Scientist: The target is the 23S rRNA-specific endonuclease VapC20 from Mycobacterium tuberculosis.

Target sequence: MIFVDTSFWAALGNAGDARHGTAKRLWASKPPVVMTSNHVLGETWTLLNRRCGHRAAVAAAAIRLSTVVRVEHVTADLEEQAWEWLVRHDEREYSFVDATSFAVMRKKGIQNAYAFDGDFSAAGFVEVRPE

Starting minibinder: DEEVEKAFKEILSGLDFGEKFLKTMRALNSIERALEEAGSDNKEALKKVRRRREILDKVIWEEYANIEPNQ

Here is the predicted structure of the unmutated complex.
Amino acid sequence: MIFVDTSFWAALGNAGDARHGTAKRLWASKPPVVMTSNHVLGETWTLLNRRCGHRAAVAAAAIRLSTVVRVEHVTADLEEQAWEWLVRHDEREYSFVDATSFAVMRKKGIQNAYAFDGDFSAAGFVEVRPE
Amino acid sequence: DEEVEKAFKEILSGLDFGEKFLKTMRALNSIERALEEAGSDNKEALKKVRRRREILDKVIWEEYANIEPNQ
Repeated sequence: MIFVDTSFWAALGNAGDARHGTAKRLWASKPPVVMTSNHVLGETWTLLNRRCGHRAAVAAAAIRLSTVVRVEHVTADLEEQAWEWLVRHDEREYSFVDATSFAVMRKKGIQNAYAFDGDFSAAGFVEVRPE
Repeated sequence: DEEVEKAFKEILSGLDFGEKFLKTMRALNSIERALEEAGSDNKEALKKVRRRREILDKVIWEEYANIEPNQ
């Protein structure tokens, strides 16, 4: 199982992104189903709507209905775990969405992420790259 | 199946593609779910709905992965 971060969705959904080709290669070799979260998709909408326009953002909204994407709903318990984690970790400017993603990954036993920003690696996860 | 793929791509080419596209996805998901819950001799209909879902999924990922700024 692989958890997909906003940085990956943004790279995949924007042909002008420097990491687009890498994202496409990772997507071609993905497992049958990948996981993301409602918080990640909300952040992805906001980012693509701003950078690429409404059509791109609607396409991002549609991926949440795809059979190959499992959207984990971040519960109040997971949000509380994210807040507790953030309070303890001042070594980087982690976002709230990052912390909720880490909480989901810990709960689901997921070590591997499609992510490009280095935040997942810094938090002890594996940011997967093409061979 | 090429006719179904062409129809889905025509939906995506319109200025109001978002509403039509999301409605199409939700409709196919609802029909599939209803056929599964019925648990009946709807095997052929379920196969057709699942195939259309696969085609729409293919179209989504082609659209998403090839989005250019300001298309």

Colleague: All structures and outcomes here are computed predictions, plausible but unconfirmed by measurement.

Scientist: What does W61F do in the binder's third helix?

Colleague: The starting design, our template, has no reliable pose, so W61's partners are unknown. Predicted affinity is about the same. The smaller aromatic ring leaves the pose unresolved.

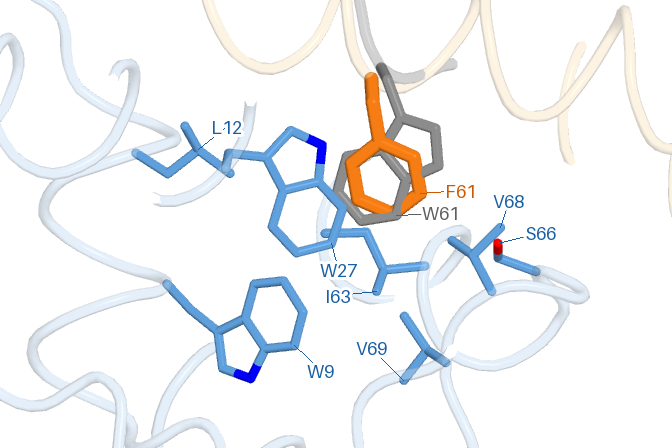
W61F with target W9, W27 and I63, showing the old side chain in gray, the new in orange and the target's residues in blue. Only one of the repeated predictions is pictured each time, with dashes for its possible hydrogen bonds; the discussion ignores those that don't recur across predictions.

Scientist: And Y64F, along that helix?

Colleague: Y64's contacts are equally uncertain. The predicted effect is neutral, and removing the hydroxyl does not settle the pose.

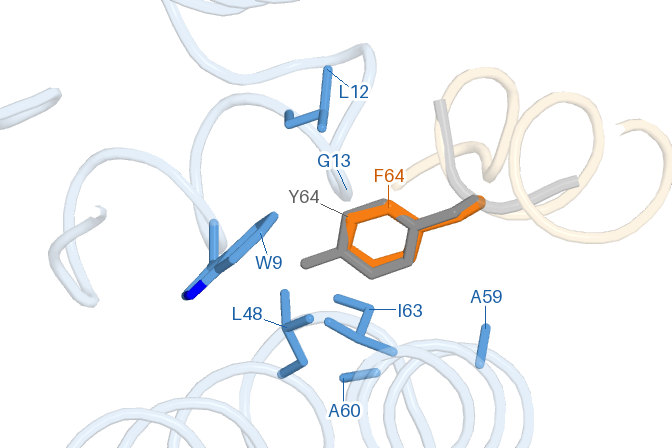
Y64F with target W9, L12 and I63.

Scientist: What about W61N together with N70E, in the binder's tail?

Colleague: Neither original residue has dependable contacts. This mutant comes out behind in the prediction. Losing a large hydrophobic group might matter, but so might the added charge.

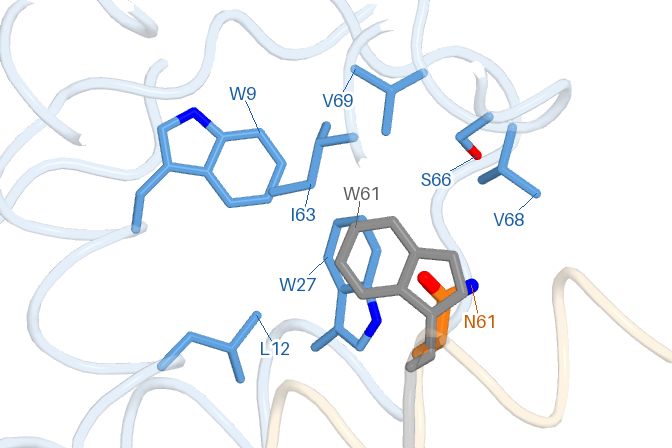
W61N with target W9, W27 and I63.

Scientist: E63D, in the third helix?

Colleague: E63 cannot be placed against the target. Predicted affinity holds steady with the shorter acid.

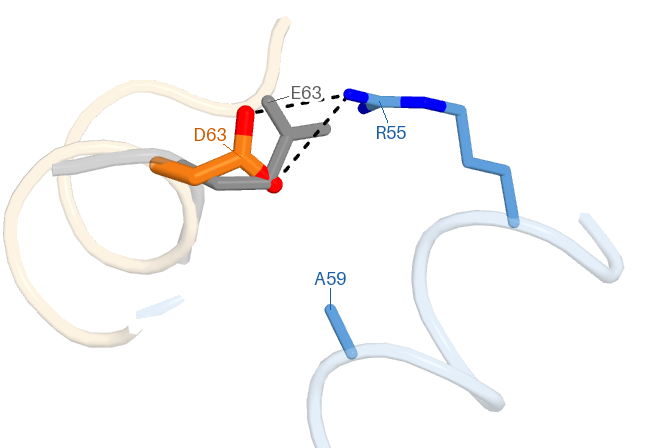
E63D with target R55 and A59.

Scientist: R53H, earlier in that helix?

Colleague: R53's partners are unclear, and the change is expected to reduce affinity. It removes a long, positive side chain, but no trustworthy pose explains the loss.

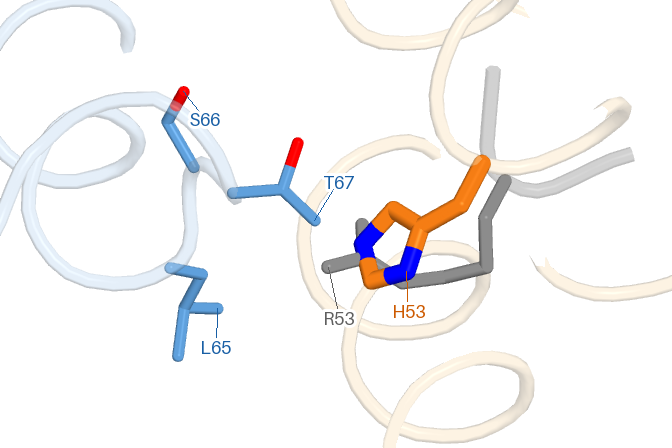
R53H with target L65, S66 and T67.

Scientist: How does M25S fare in the second helix?

Colleague: What M25 touches is unknown. The mutant ties with the template in the prediction, despite trading a hydrophobic side chain for a small polar one.

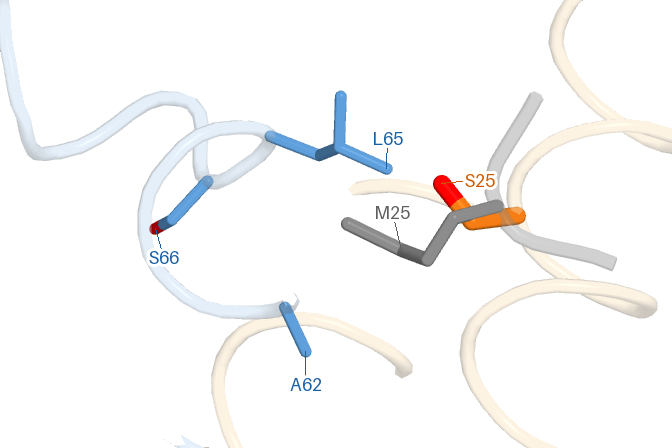
M25S with target A62, L65 and S66.

Scientist: And D57T, in the third helix?

Colleague: D57 has no assignable partners. Predicted affinity is lower, so the template stays. The carboxylate may be useful, or threonine's branching may suit the helix poorly.

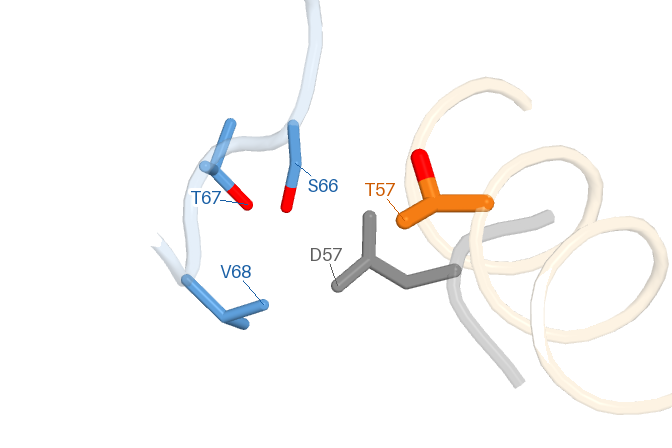
D57T with target S66, T67 and V68.

Scientist: What about A65K in that helix, with I67F in the following loop?

Colleague: Neither old residue can be placed reliably. The pair comes out ahead in the prediction and enters the template. A confident pose emerges: binder K65 rests against target L12, while binder F67 meets target R55, A56 and A59 and makes a backbone-to-backbone hydrogen bond with target A15. Added packing surface may anchor this end, though neither change can be credited alone.

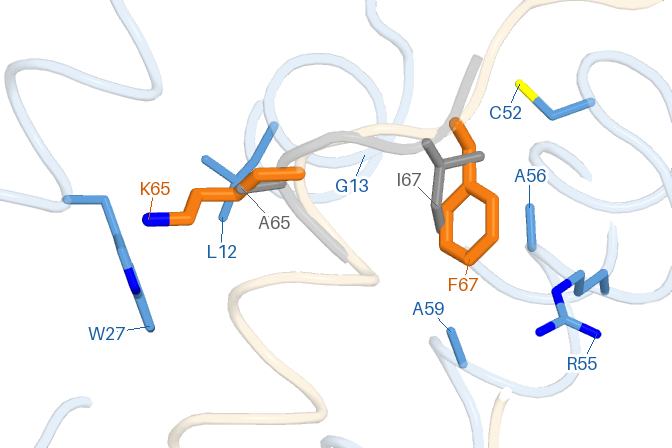
I67F and A65K with target L12, R55, A56 and A59.

Scientist: L22I, in the second helix?

Colleague: L22 lies against target A62. Predicted affinity is slightly higher, and the change is kept. Isoleucine contacts target L65 instead, perhaps because its branching fits that hydrophobic surface better. Binder D57 loses its packing against target T67.

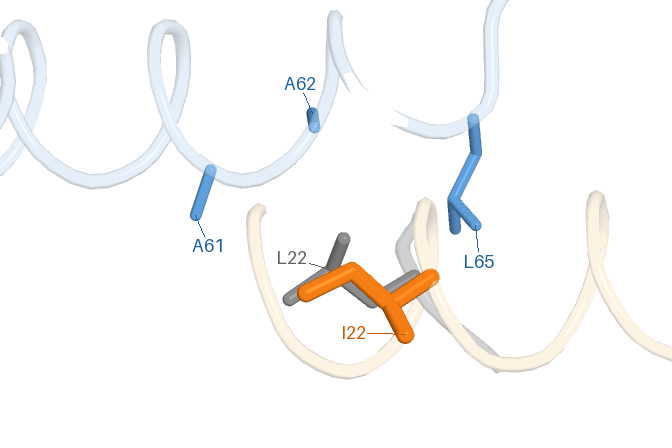
L22I with target A61, A62 and L65.

Scientist: P69T, in the tail?

Colleague: P69 touches target G16. The predicted effect is negative. Threonine hydrogen-bonds to target N14, but contacts shift elsewhere, and bonds from binder L12 to target R55 and binder N70 to target R50 disappear. Proline's rigidity may hold the tail in a more useful shape.

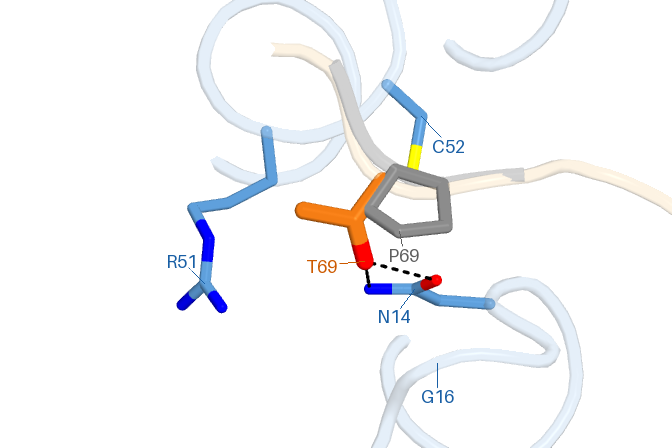
P69T with target N14 and G16.

Scientist: N29V, in the second helix?

Colleague: N29 only grazes target L65. Predicted affinity hardly moves, so asparagine stays. Valine makes the same glancing contact, probably burying too little surface to matter.

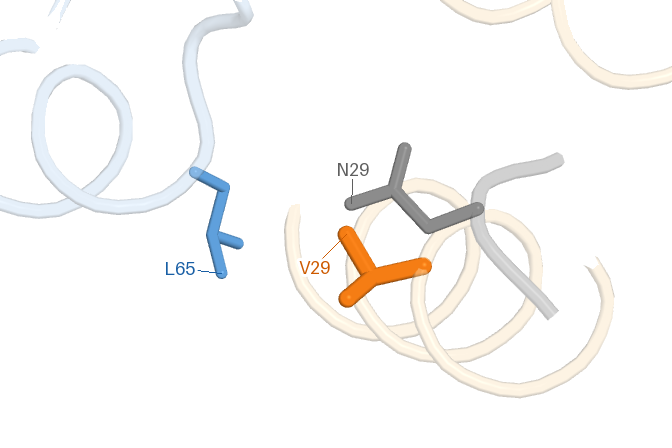
N29V with target L65.

Scientist: What about L15D, in the loop before that helix?

Colleague: L15 has no lasting contact with the target. The mutant is superior by the score and becomes the template. Aspartate has no stable partner either, but the second helix's contacts rearrange: binder M25 gains target A62, and binder R26 and N29 engage target L65, while binder F21 and I22 lose contacts. A charged residue may suit an exposed loop better, although the contacts give no direct explanation.

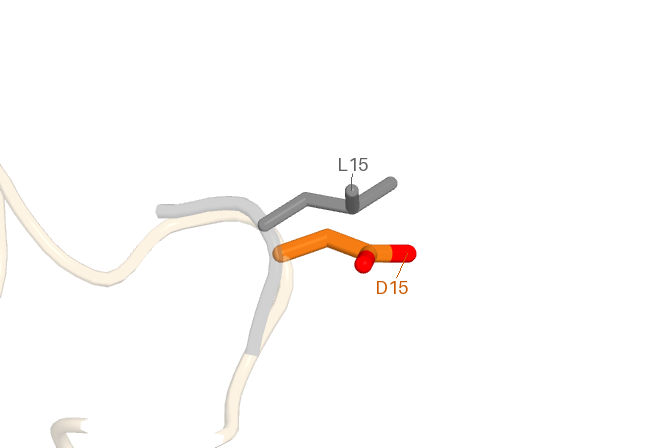
L15D, with no target residue near enough to draw.

Scientist: R26T, in the second helix?

Colleague: R26 leans on target L65, near the like charge of target R64. Predicted affinity is lower. Threonine scarcely reaches that leucine, and binder M25 loses target A62. Arginine's long side chain and preference for helices may outweigh the repulsion.

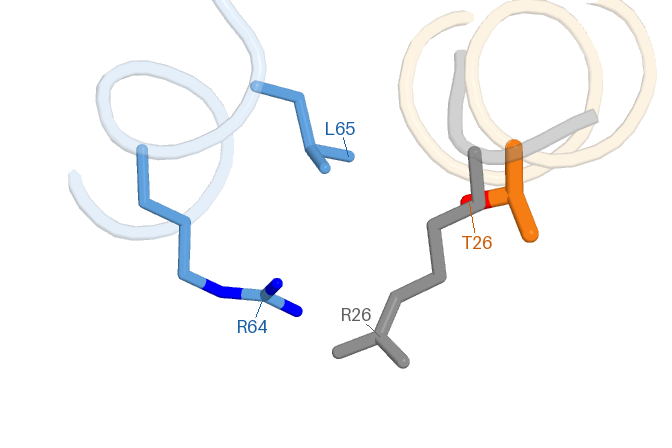
R26T with target R64 and L65.

Scientist: Suppose W61M in the third helix comes with F67Y in the tail?

Colleague: W61 contacts target W9, W27, I63, S66, V68 and V69, hydrogen-bonding to the serine. F67 still meets target A15, R55, A56 and A59. The predicted effect is about neutral, and neither change is kept. Tyrosine preserves phenylalanine's contacts, whereas methionine retains only target W27 and I63. New packing by binder F21, I22 and M25 may compensate.

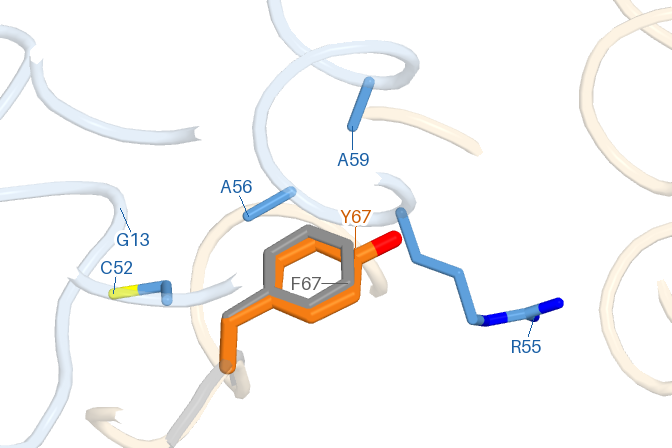
F67Y with target R55, A56 and A59.

Scientist: And I60F, in the third helix?

Colleague: I60 sits against target A59 and A62. Predicted affinity is far higher, making this the template. Phenylalanine covers target A62 and I63, while binder F21 gains target A62 and L65, and binder I22 regains that leucine. Some contacts with target R55 and V58 go. The broad ring probably fills this hydrophobic patch better and helps seat the neighboring helix.

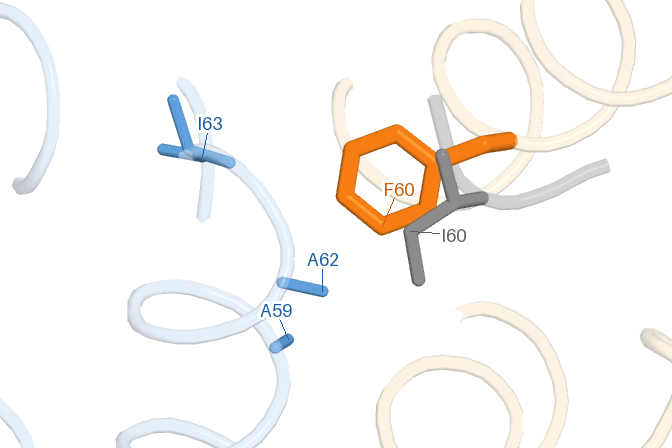
I60F with target A59, A62 and I63.

Scientist: What about Y64A in that helix, with E68M in the tail?

Colleague: Y64 hydrogen-bonds to the backbone of target W9 and contacts target L12, G13, A59 and I63. E68 touches target A15. This mutant comes out far behind in the prediction. Alanine merely brushes target L12 and G13, while methionine settles among target A10, G13, N14, L48, C52 and A56, and binder F60 loses target I63. The methionine apparently cannot make up for the missing ring, or itself disturbs the fit; the two effects cannot be separated.

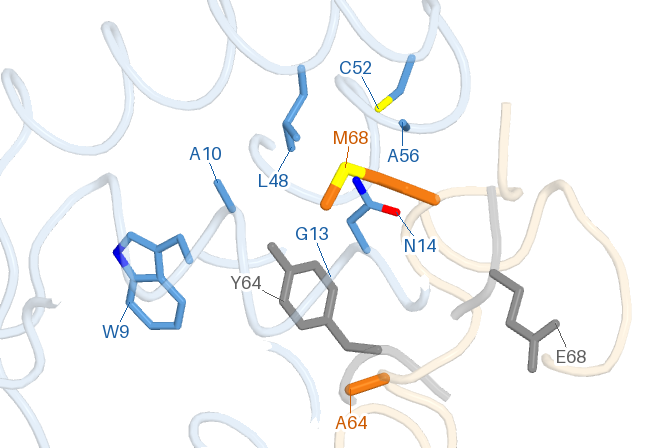
E68M and Y64A with target W9, G13, L48 and C52, the old binder overlaid on the new pose.

Scientist: And F60L, in the third helix?

Colleague: F60 covers target A62 and I63. The change is expected to reduce affinity greatly. Leucine contacts target A59 and A62, just as isoleucine does, and binder F21 loses target L65. Hydrophobicity alone seems insufficient here, since both aliphatic side chains miss the ring's contact with target I63.

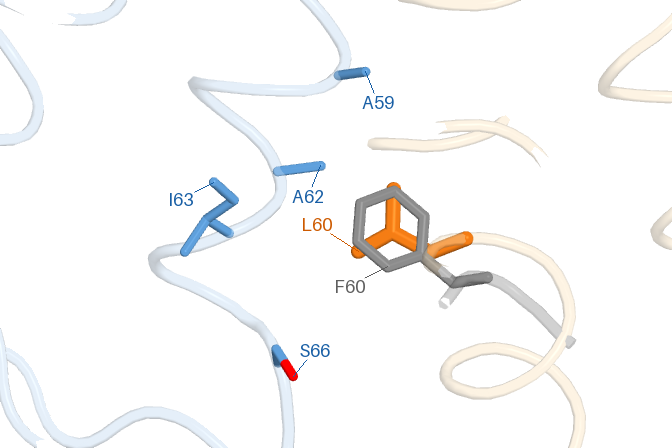
F60L with target A59, A62 and I63.

Scientist: Which design is best overall?

Colleague: The template carrying L15D, L22I, I60F, A65K and I67F. Its predicted affinity is far higher than the start's, and its modelled interface is confident.

Its sequence: DEEVEKAFKEILSGDDFGEKFIKTMRALNSIERALEEAGSDNKEALKKVRRRREILDKVFWEEYKNFEPNQ

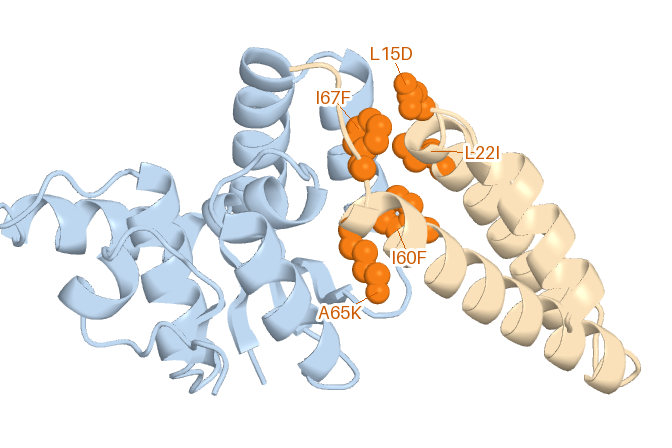
The final complex, with the target pale blue, the binder pale orange and side chains differing from the start as orange spheres.

Scientist: So what does this target want from a binder?

Colleague: The predictions favor broad hydrophobic coverage of the target helix bearing A59, A62, I63 and L65. The clearest preference is phenylalanine at binder position 60. Beside it, binder W61 and Y64 combine packing with hydrogen bonds, although methionine at 61 is tolerated alongside F67Y. Binder F17, F21, I22 and M25 add nonpolar support from the second helix.

Around that core, they favor binder D57, which hydrogen-bonds to target S66 and T67, lysine at 65 paired with an aromatic at 67, proline at 69 and aspartate in the loop at 15. They disfavor leucine or isoleucine at 60, threonine at 26, 57 or 69, histidine at 53, and the pairs W61N with N70E and Y64A with E68M. In these predictions, extra contacts at one residue can cost more elsewhere than they gain.